The starting design is an 83-residue helical minibinder that rests its fourth helix across the β-strands of its target, an OsmC family protein from Tetrahymena thermophila. Every structure and outcome here is computed, and none comes from a measured affinity.

Target: MQENKLRQYQIQSETDNFSVKTKTESGFTVVTDMAKKVGGNGSGPSPIELLLSSLVGCENIVARNIASHLGFTINQAKFDIKAERDERGTNDLPMTEDSPITSGLQRIWGIVYVDTDGSDQQLQQMNEILKKRCPVARMIVDSGCKLEIEWKKLE

Starting design: NSSSSSLENLSVEELRAKARAALEILKERREKRGEGEDDDEVEEAQEKVENMSADDLRSFLRELKFAIAFAEHEEEEEEEEDQ

Predicted structure:
Amino acid sequence: MQENKLRQYQIQSETDNFSVKTKTESGFTVVTDMAKKVGGNGSGPSPIELLLSSLVGCENIVARNIASHLGFTINQAKFDIKAERDERGTNDLPMTEDSPITSGLQRIWGIVYVDTDGSDQQLQQMNEILKKRCPVARMIVDSGCKLEIEWKKLE
Amino acid sequence: NSSSSSLENLSVEELRAKARAALEILKERREKRGEGEDDDEVEEAQEKVENMSADDLRSFLRELKFAIAFAEHEEEEEEEEDQ
């Protein structure tokens, strides 16, 4: 095993009501917000939408590395991803009370079609590796959220 | 593997014929779901296909395959929900 090799990440953010503008170390700006219909400025995706986008981004990067190790190439992939949470976890009871209902995402699911020379069996093997080796996917799985993304070869 | 290389062996006219057929599939699926009124994108694509190079047709066919795959998946999900 290698010595300790911790990679650290940093962001810097400022708020305007519910809107948050973030600068990343890599020099990009990201905005999250609430929708106007529920009192936000509508200036960017919701935090949950950004979380799903980060999962897809991480899985795409790690999947291409796994594919290389398994001996196939991903030419293009397209994701359709959904998630759900029980709104009672944040909306019922005063926020100062413990809730018996988790506020967290309970399930993330969907499908990915892949233009590839790999087989569906290799894609399934890769998906199992993703749950262990993709940092974002691993954190989601370890939280108890069901992660049920299906990977299929584009015919 | 042979799947991605099969389009490289087709003539531009064979590629164009495949693109026309794939667009008809998408048009029919949208009409069945009541989405055909706003299908200007498919009609515009049908015109563009007639002038695309072989490379553009290969790229476009890949996009059409994705669109068809997602459409078929949505139908499968609807069938599973009825059970």
């Amino acid at each position: 095993m290698q010595e300790n090799k911790l990679r650290q990440y940093q962001i810097q953010s400022e708020t305007d009501n519910f809107s948050v503008k973030t600068k990343t170390e890599s020099g990009f700006t990201v905005v999250t917000d609430m929708a106007k219909k529920v009192g936000g400025n509508g200036s960017g995706p919701s935090p949950i939408e950004l979380l799903l986008s980060s999962l897809v981004g991480c899985e795409n990067i790690v999947a291409r590395n796994i594919a290389s190790h398994l001996g196939f190439t991903i030419n293009q992939a397209k994701f359709d991803i959904k998630a759900e949470r029980d709104e009672r976890g944040t909306n019922d009871l005063p926020m100062t009370e413990d809730s018996p209902i988790t506020s967290g995402l309970q399930r993330i699911w969907g499908i990915v079609y892949v233009d590839t020379d790999g087989s569906d069996q290799q894609l399934q093997q890769m998906n199992e590796i993703l749950k262990k080796r993709c940092p974002v996917a691993r954190m989601i799985v370890d939280s108890g959220c069901k992660l049920e993304i299906e990977w299929k070869k584009l015919e | 593997n042979s799947s991605s290389s099969s389009l490289e062996n087709l003539s531009v006219e064979e590629l164009r014929a495949k693109a026309r057929a794939a667009l008809e599939i998408l048009k029919e699926r949208r009409e069945k779901r009541g989405e055909g009124e706003d299908d200007d994108e498919v009609e515009e694509a049908q015109e563009k296909v007639e002038n695309m190079s072989a490379d553009d047709l290969r790229s476009f066919l890949r996009e059409l395959k994705f669109a068809i795959a997602f459409a078929e998946h949505e139908e499968e999900e609807e069938e599973e929900e009825d059970q």

The binder's F66, A69, F70 and H73 gather around the target's Y113, with F66 also reaching L154, and F70 and H73 reaching I111. Binder E63 and E77 form salt bridges with target K78 and K82, while binder K65 lies against L154. Each round changes the binder and compares it with the parent sequence, the best design up to that point.

Where does the combination N1D, R62K, A69I and E77I belong: predicted stronger binder, weaker binder, or no change?

Prediction: Weaker binder. The variant cannot be placed reliably on the target. In the parent, N1 has no lasting contact and R62 only grazes the surface. Isoleucine may crowd target Y113 at position 69 and cannot keep the salt bridge at 77, but no single change can be blamed.

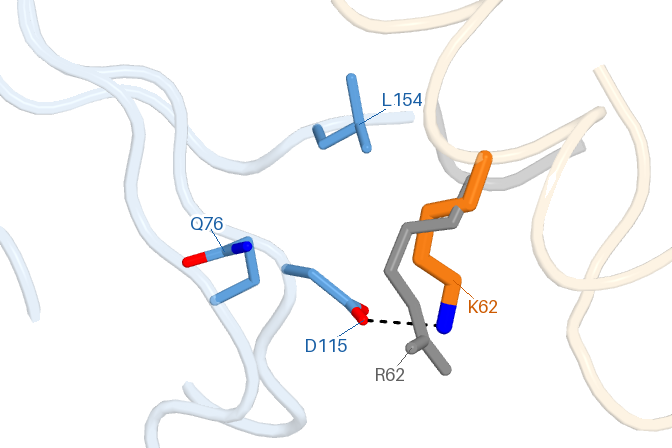
R62K near target Q76, D115 and L154, with the old side chain gray, the new one orange and target residues blue. The close-ups each come from a single predicted structure, whose polar contacts are dashed; a bond that most other predictions lack is treated as absent in the text.

Is any binding benefit expected from S6R?

Prediction: No benefit, no harm. Position 6, in the first helix, makes no lasting target contact as serine or arginine, so the added charge apparently finds no partner. The starting design remains the parent.

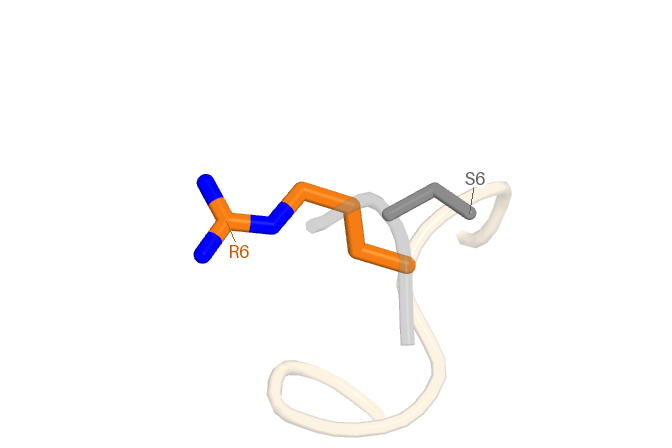
S6R, with no target residue close enough to draw.

Would you say S4T binds more tightly or more loosely than the parent sequence in the model?

Prediction: Neither; it binds about as well. Threonine adds a methyl group in the first helix, but neither residue holds on to the target. The change is not kept.

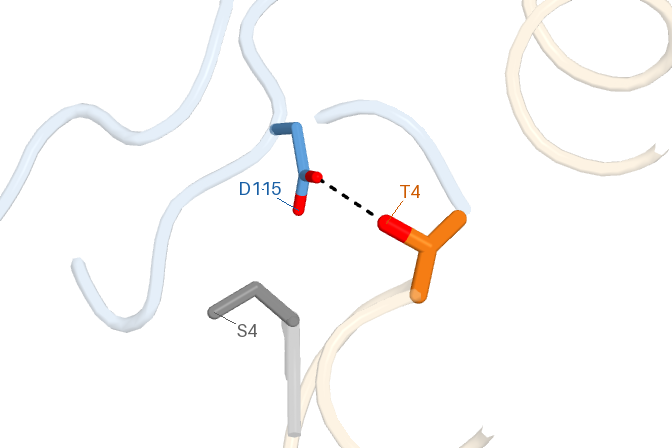
S4T near target D115, with the old binder laid onto the new pose.

Which bin suits E63R, K65L, F66R and A69V together: predicted stronger, weaker, or unchanged?

Prediction: Much weaker. No dependable binding arrangement emerges. Arginine at 63 would face the like charge of target K78, and arginine at 66 replaces a ring nestled against Y113 and L154. Contacts from K65 and A69 are disturbed too, so several explanations compete.

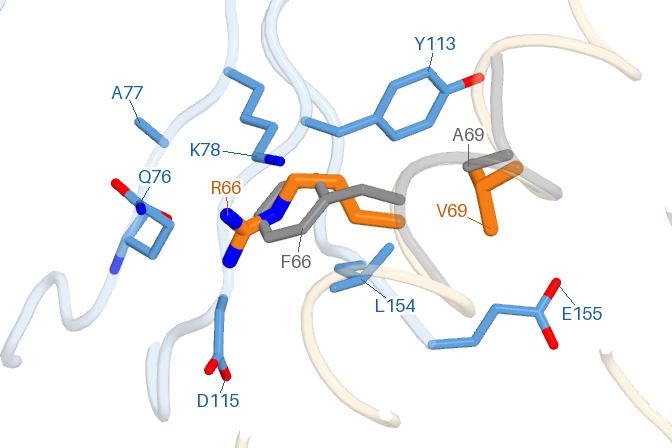
F66R and A69V laid onto the earlier pose, near target Q76, K78, Y113 and L154.

Does S3V bring any predicted binding benefit?

Prediction: Yes, a large one. Binder S3 only brushes target T116, whereas V3 lies against L154 and makes a backbone hydrogen bond to D115. Its neighbors engage as well: N1 hydrogen-bonds to target K153, S2 to N75, and S4 to D115.

Any residue has the backbone to make such a bond, so valine probably helps by settling against the nonpolar leucine and holding the N-terminus in place. The binder gains a second foothold, and this variant becomes the parent sequence.

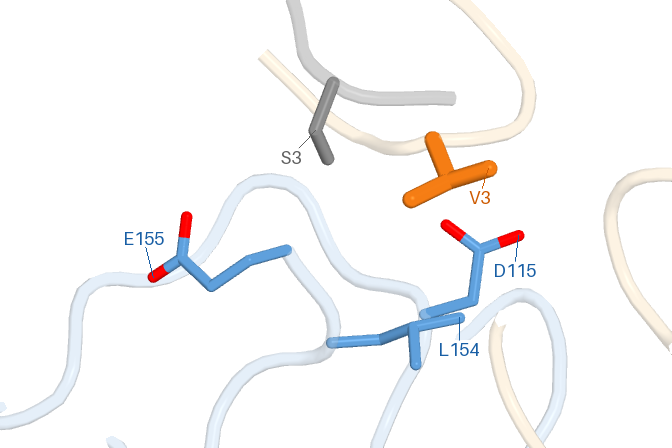
S3V near target D115, L154 and E155, with the old binder laid onto the new pose.

Is A69D modelled to bind more tightly or more loosely than this new parent?

Prediction: Far more loosely. A69 in helix 4 fits against target Y113 and makes a backbone hydrogen bond to it; with aspartate, the binder's placement becomes uncertain. A larger, charged group likely suits this close approach poorly, since it must shed water to get there.

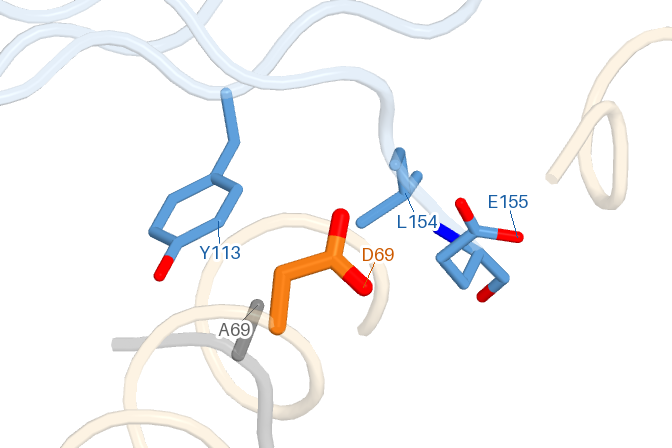
A69D laid onto the earlier pose, near target Y113, L154 and E155.

How would you sort F70H: predicted stronger binder, weaker binder, or no change?

Prediction: Much weaker binder. F70 covers target I111 and Y113 and lies along K78 and D80, while histidine only skims D80 and Y113. Both side chains are aromatic, but the smaller, more polar ring seems unable to fill this patch. The parent keeps F70.

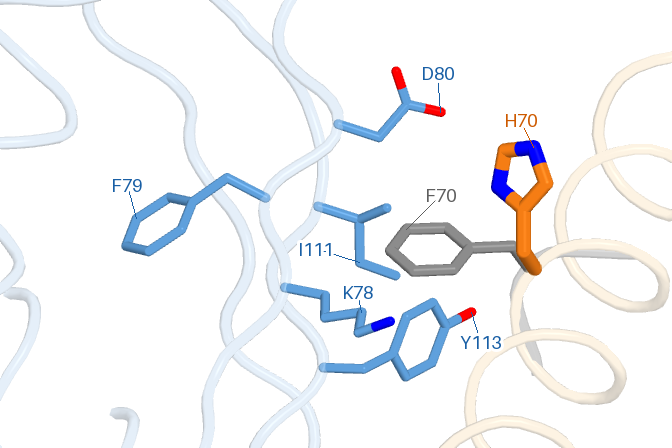
F70H among target K78, F79, D80, I111 and Y113.

Is there a computed binding benefit from R62N, K65Q, F66Y and A69N?

Prediction: None. The set is a serious liability, and the model cannot settle on a complex. R62 has only glancing contacts, but K65, F66 and A69 cover target L154 and Y113. Adding a hydroxyl at 66 and an amide at 69 may make that face too polar or crowded, though neither is tested alone.

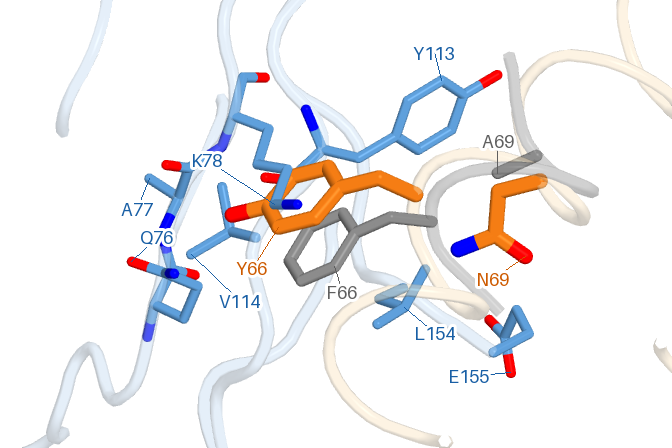
F66Y and A69N laid onto the earlier pose, near target Q76, K78, Y113 and L154.

With S2A, V3A, R62Y and F66L, should we expect tighter or looser binding than the parent's?

Prediction: Much looser, with no trustworthy placement. Alanine lacks the hydroxyl S2 offers target N75 and much of the bulk V3 sets against L154. Leucine removes the ring at 66, and tyrosine replaces a lightly engaged arginine. Both footholds are altered, so we cannot apportion the loss.

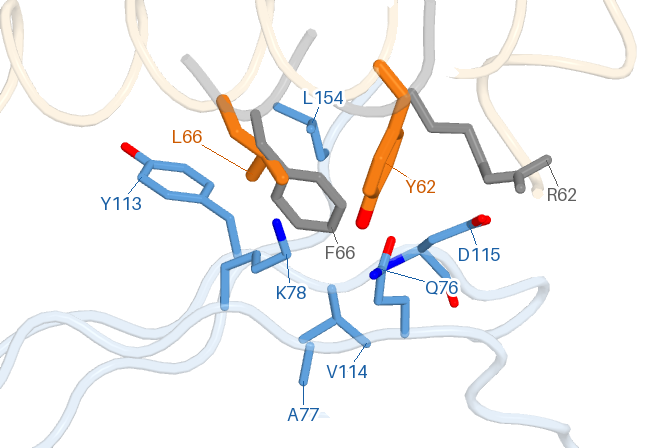
F66L and R62Y near target Q76, K78, Y113, D115 and L154.

Which bin takes R62K, F66K, F70L and E77D: predicted stronger, weaker, or unchanged?

Prediction: Far weaker. The binding arrangement is left unresolved. R62 and E77 touch the target only lightly in this parent, and their replacements keep their charges. The likelier cause is losing both phenylalanines around target Y113, with a lysine put beside target K78.

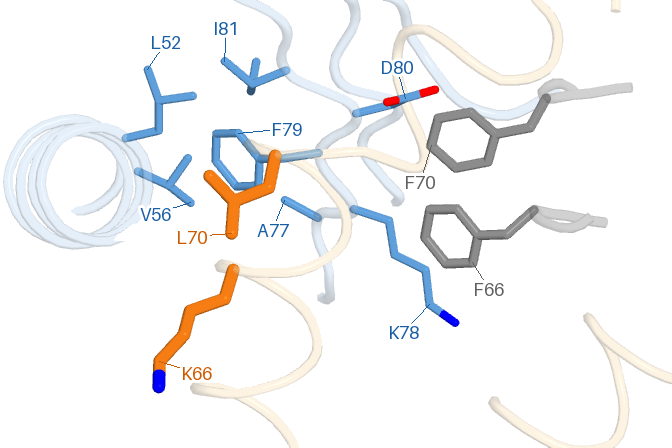
F66K and F70L laid onto the earlier pose, with target A77, K78, F79 and D80.

Is any binding benefit predicted from N1Q, S4T, S6R and E44Q?

Prediction: Yes, a clear benefit. T4 keeps serine's hydrogen bonds to target D115 and adds contact with N75, plausibly through its methyl group. Q1 gives up the backbone bond to K153, R6 just reaches E155, and position 44 in helix 3 stays out of contact. Elsewhere, binder F66 gains contact with target A77.

S4T and S6R were each neutral before the N-terminus engaged, so context may matter, but no change is isolated here. All four enter the parent sequence, where R62 also forms a salt bridge with target D115.

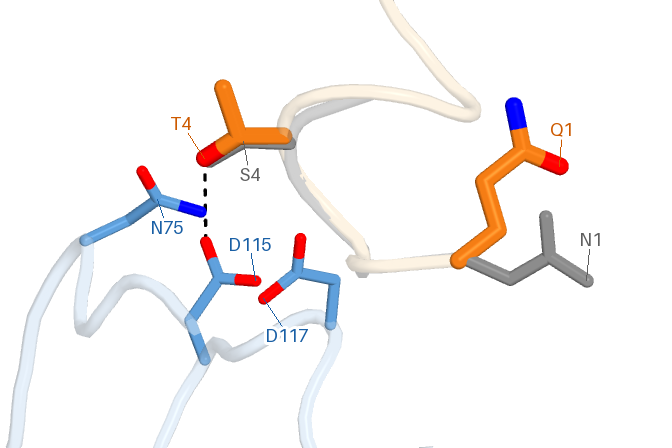
S4T and N1Q near target N75, D115 and D117.

Would you expect V3S, R6S, R62L and E63A to bind more tightly or more loosely than that parent?

Prediction: Much more loosely. S3 keeps the backbone bond to target D115 but loses L154, and binder S2 lets go of N75, D115 and T116. S6 drops the faint contact with E155. L62 rests against Q76 and D115, but neither it nor A63 can form a salt bridge. The loss may reflect both a loosened N-terminus and missing charge pairs.

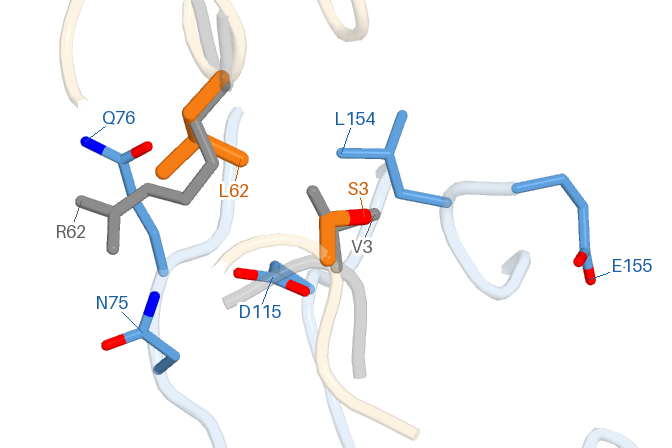
R62L and V3S near target N75, Q76, D115, L154 and E155.

Where do V3S, T4S, E8K and D38G fall: predicted stronger binder, weaker binder, or no change?

Prediction: Weaker binder. This time S3 keeps its contacts with target D115 and L154, and even hydrogen-bonds to the backbone of E155. S4 retains its bonds to D115 but loses N75, and binder F66 loses A77. Positions 8 and 38 stay out of contact.

Serine can therefore reach L154, though the branched residues at 3 and 4 may fit more snugly. Indirect effects from the other two changes remain possible.

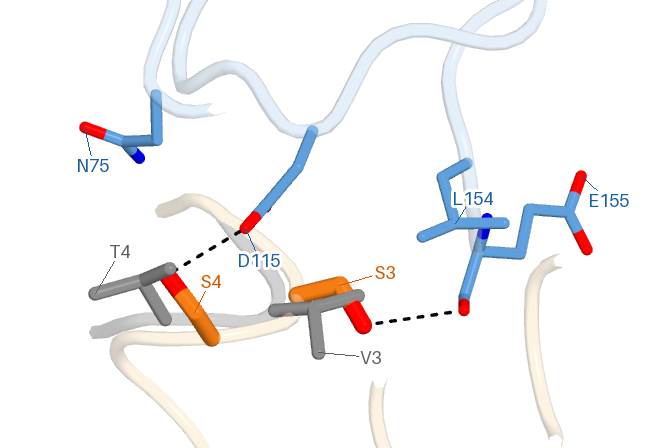
V3S and T4S near target N75, D115, L154 and E155.

Does Q1S offer any modelled binding benefit?

Prediction: No benefit, no harm. Q1 brushes target T116, D117 and K153, while S1 makes a backbone hydrogen bond to K153. A bond at an exposed chain end may be worth little when water can serve instead. The parent keeps Q1.

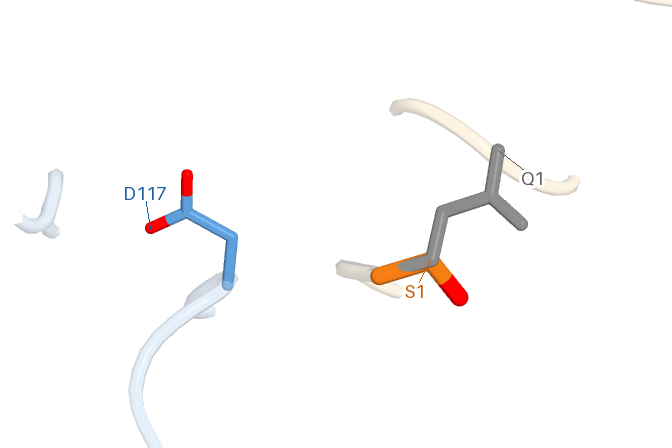
Q1S near target D117.

Would you tell me whether F66P is predicted to bind more tightly or more loosely than the parent?

Prediction: Far more loosely. F66 spans target Q76, A77, K78, Y113 and L154, and the proline variant has no reliable placement. Proline both removes the aromatic ring and tends to break a helix, so this result cannot separate lost contact from a distorted backbone.

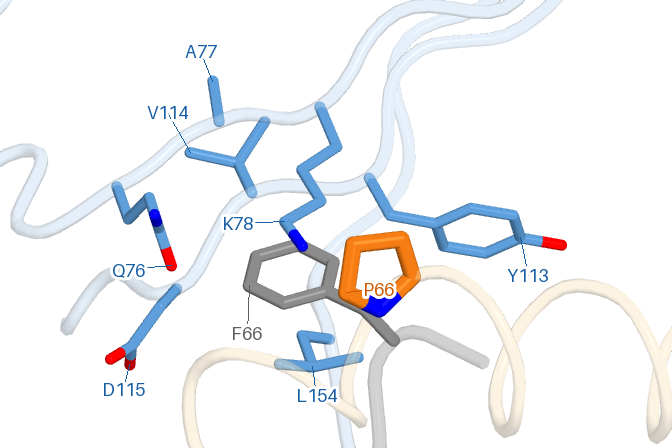
F66P laid onto the earlier pose, near target Q76, A77, K78, Y113 and L154.

How do Q1F, F66Q, A69V and E77D sort: predicted stronger, weaker, or unchanged?

Prediction: Much weaker, and the complex is again uncertain. Q1 is only lightly engaged, but glutamine makes position 66 polar, valine adds bulk against target Y113, and aspartate shortens the reach to K82. Any of these could contribute.

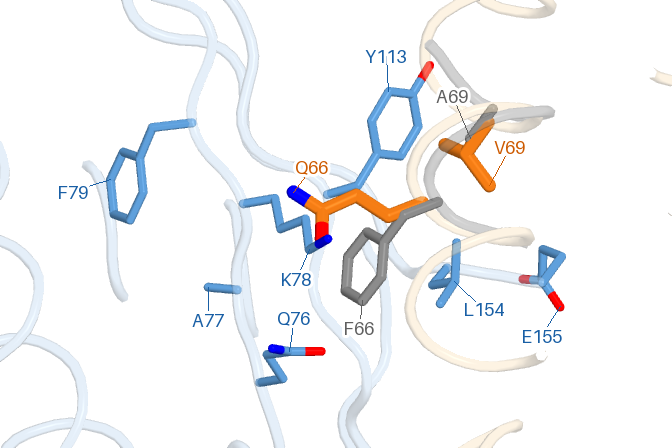
F66Q and A69V laid onto the earlier pose, near target Q76, K78, Y113 and L154.

Can we expect a binding benefit from R6N, R62M, E63A and A69K?

Prediction: None. Together they are a major liability. K69 touches target L154 as well as Y113, so a long side chain can be accommodated, and binder V3 gains contact with E155. However, M62 and A63 forfeit the salt bridges to D115 and K78, N6 leaves E155, and binder T4 loses N75. The missing charge pairs are plausible causes, though neither is tested alone.

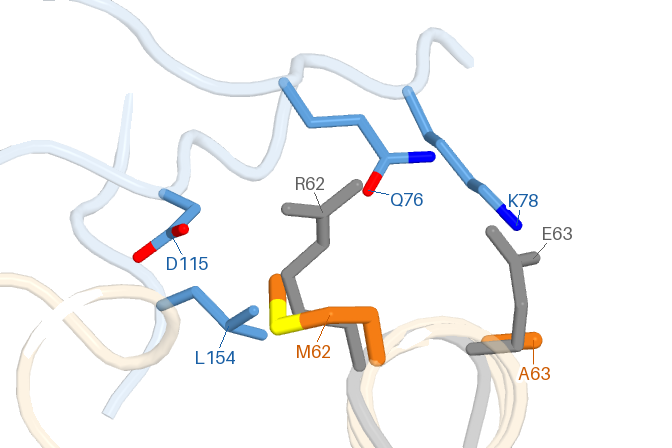
R62M and E63A near target Q76, K78, D115 and L154.

The best design overall carries N1Q, S3V, S4T, S6R and E44Q. It is predicted to bind far better than the start, with a confidently modelled interface.

Final design: QSVTSRLENLSVEELRAKARAALEILKERREKRGEGEDDDEVEQAQEKVENMSADDLRSFLRELKFAIAFAEHEEEEEEEEDQ

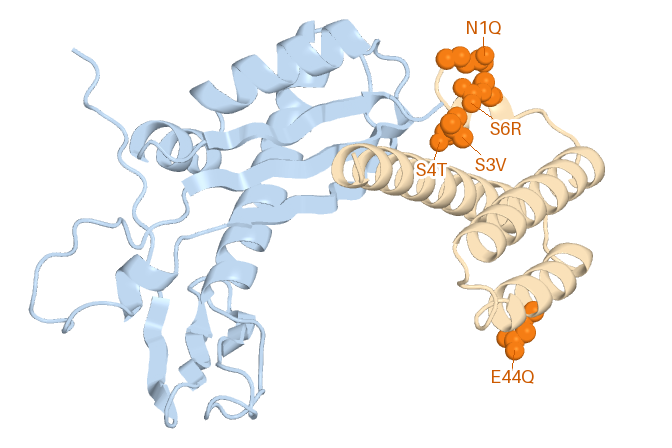
The final complex, with the target pale blue, the binder pale orange and side chains that differ from the start as orange spheres.

For this target, the predictions favor a binder with two footholds. On helix 4, they favor phenylalanines at 66 and 70 and a small alanine at 69, joining H73 over the target's I111, Y113 and L154. Around these, R62, E63 and E77 supply charges complementary to target D115, K78 and K82, although their support comes only from grouped changes.

At the N-terminus, they favor nonpolar V3 against target L154, flanked by hydroxyl-bearing S2 and T4 at N75 and D115. Positions 1 and 6 appear more forgiving. The predictions argue against proline at 66, aspartate at 69 and histidine at 70 and, less directly, against other replacements at those positions or removing the salt bridges.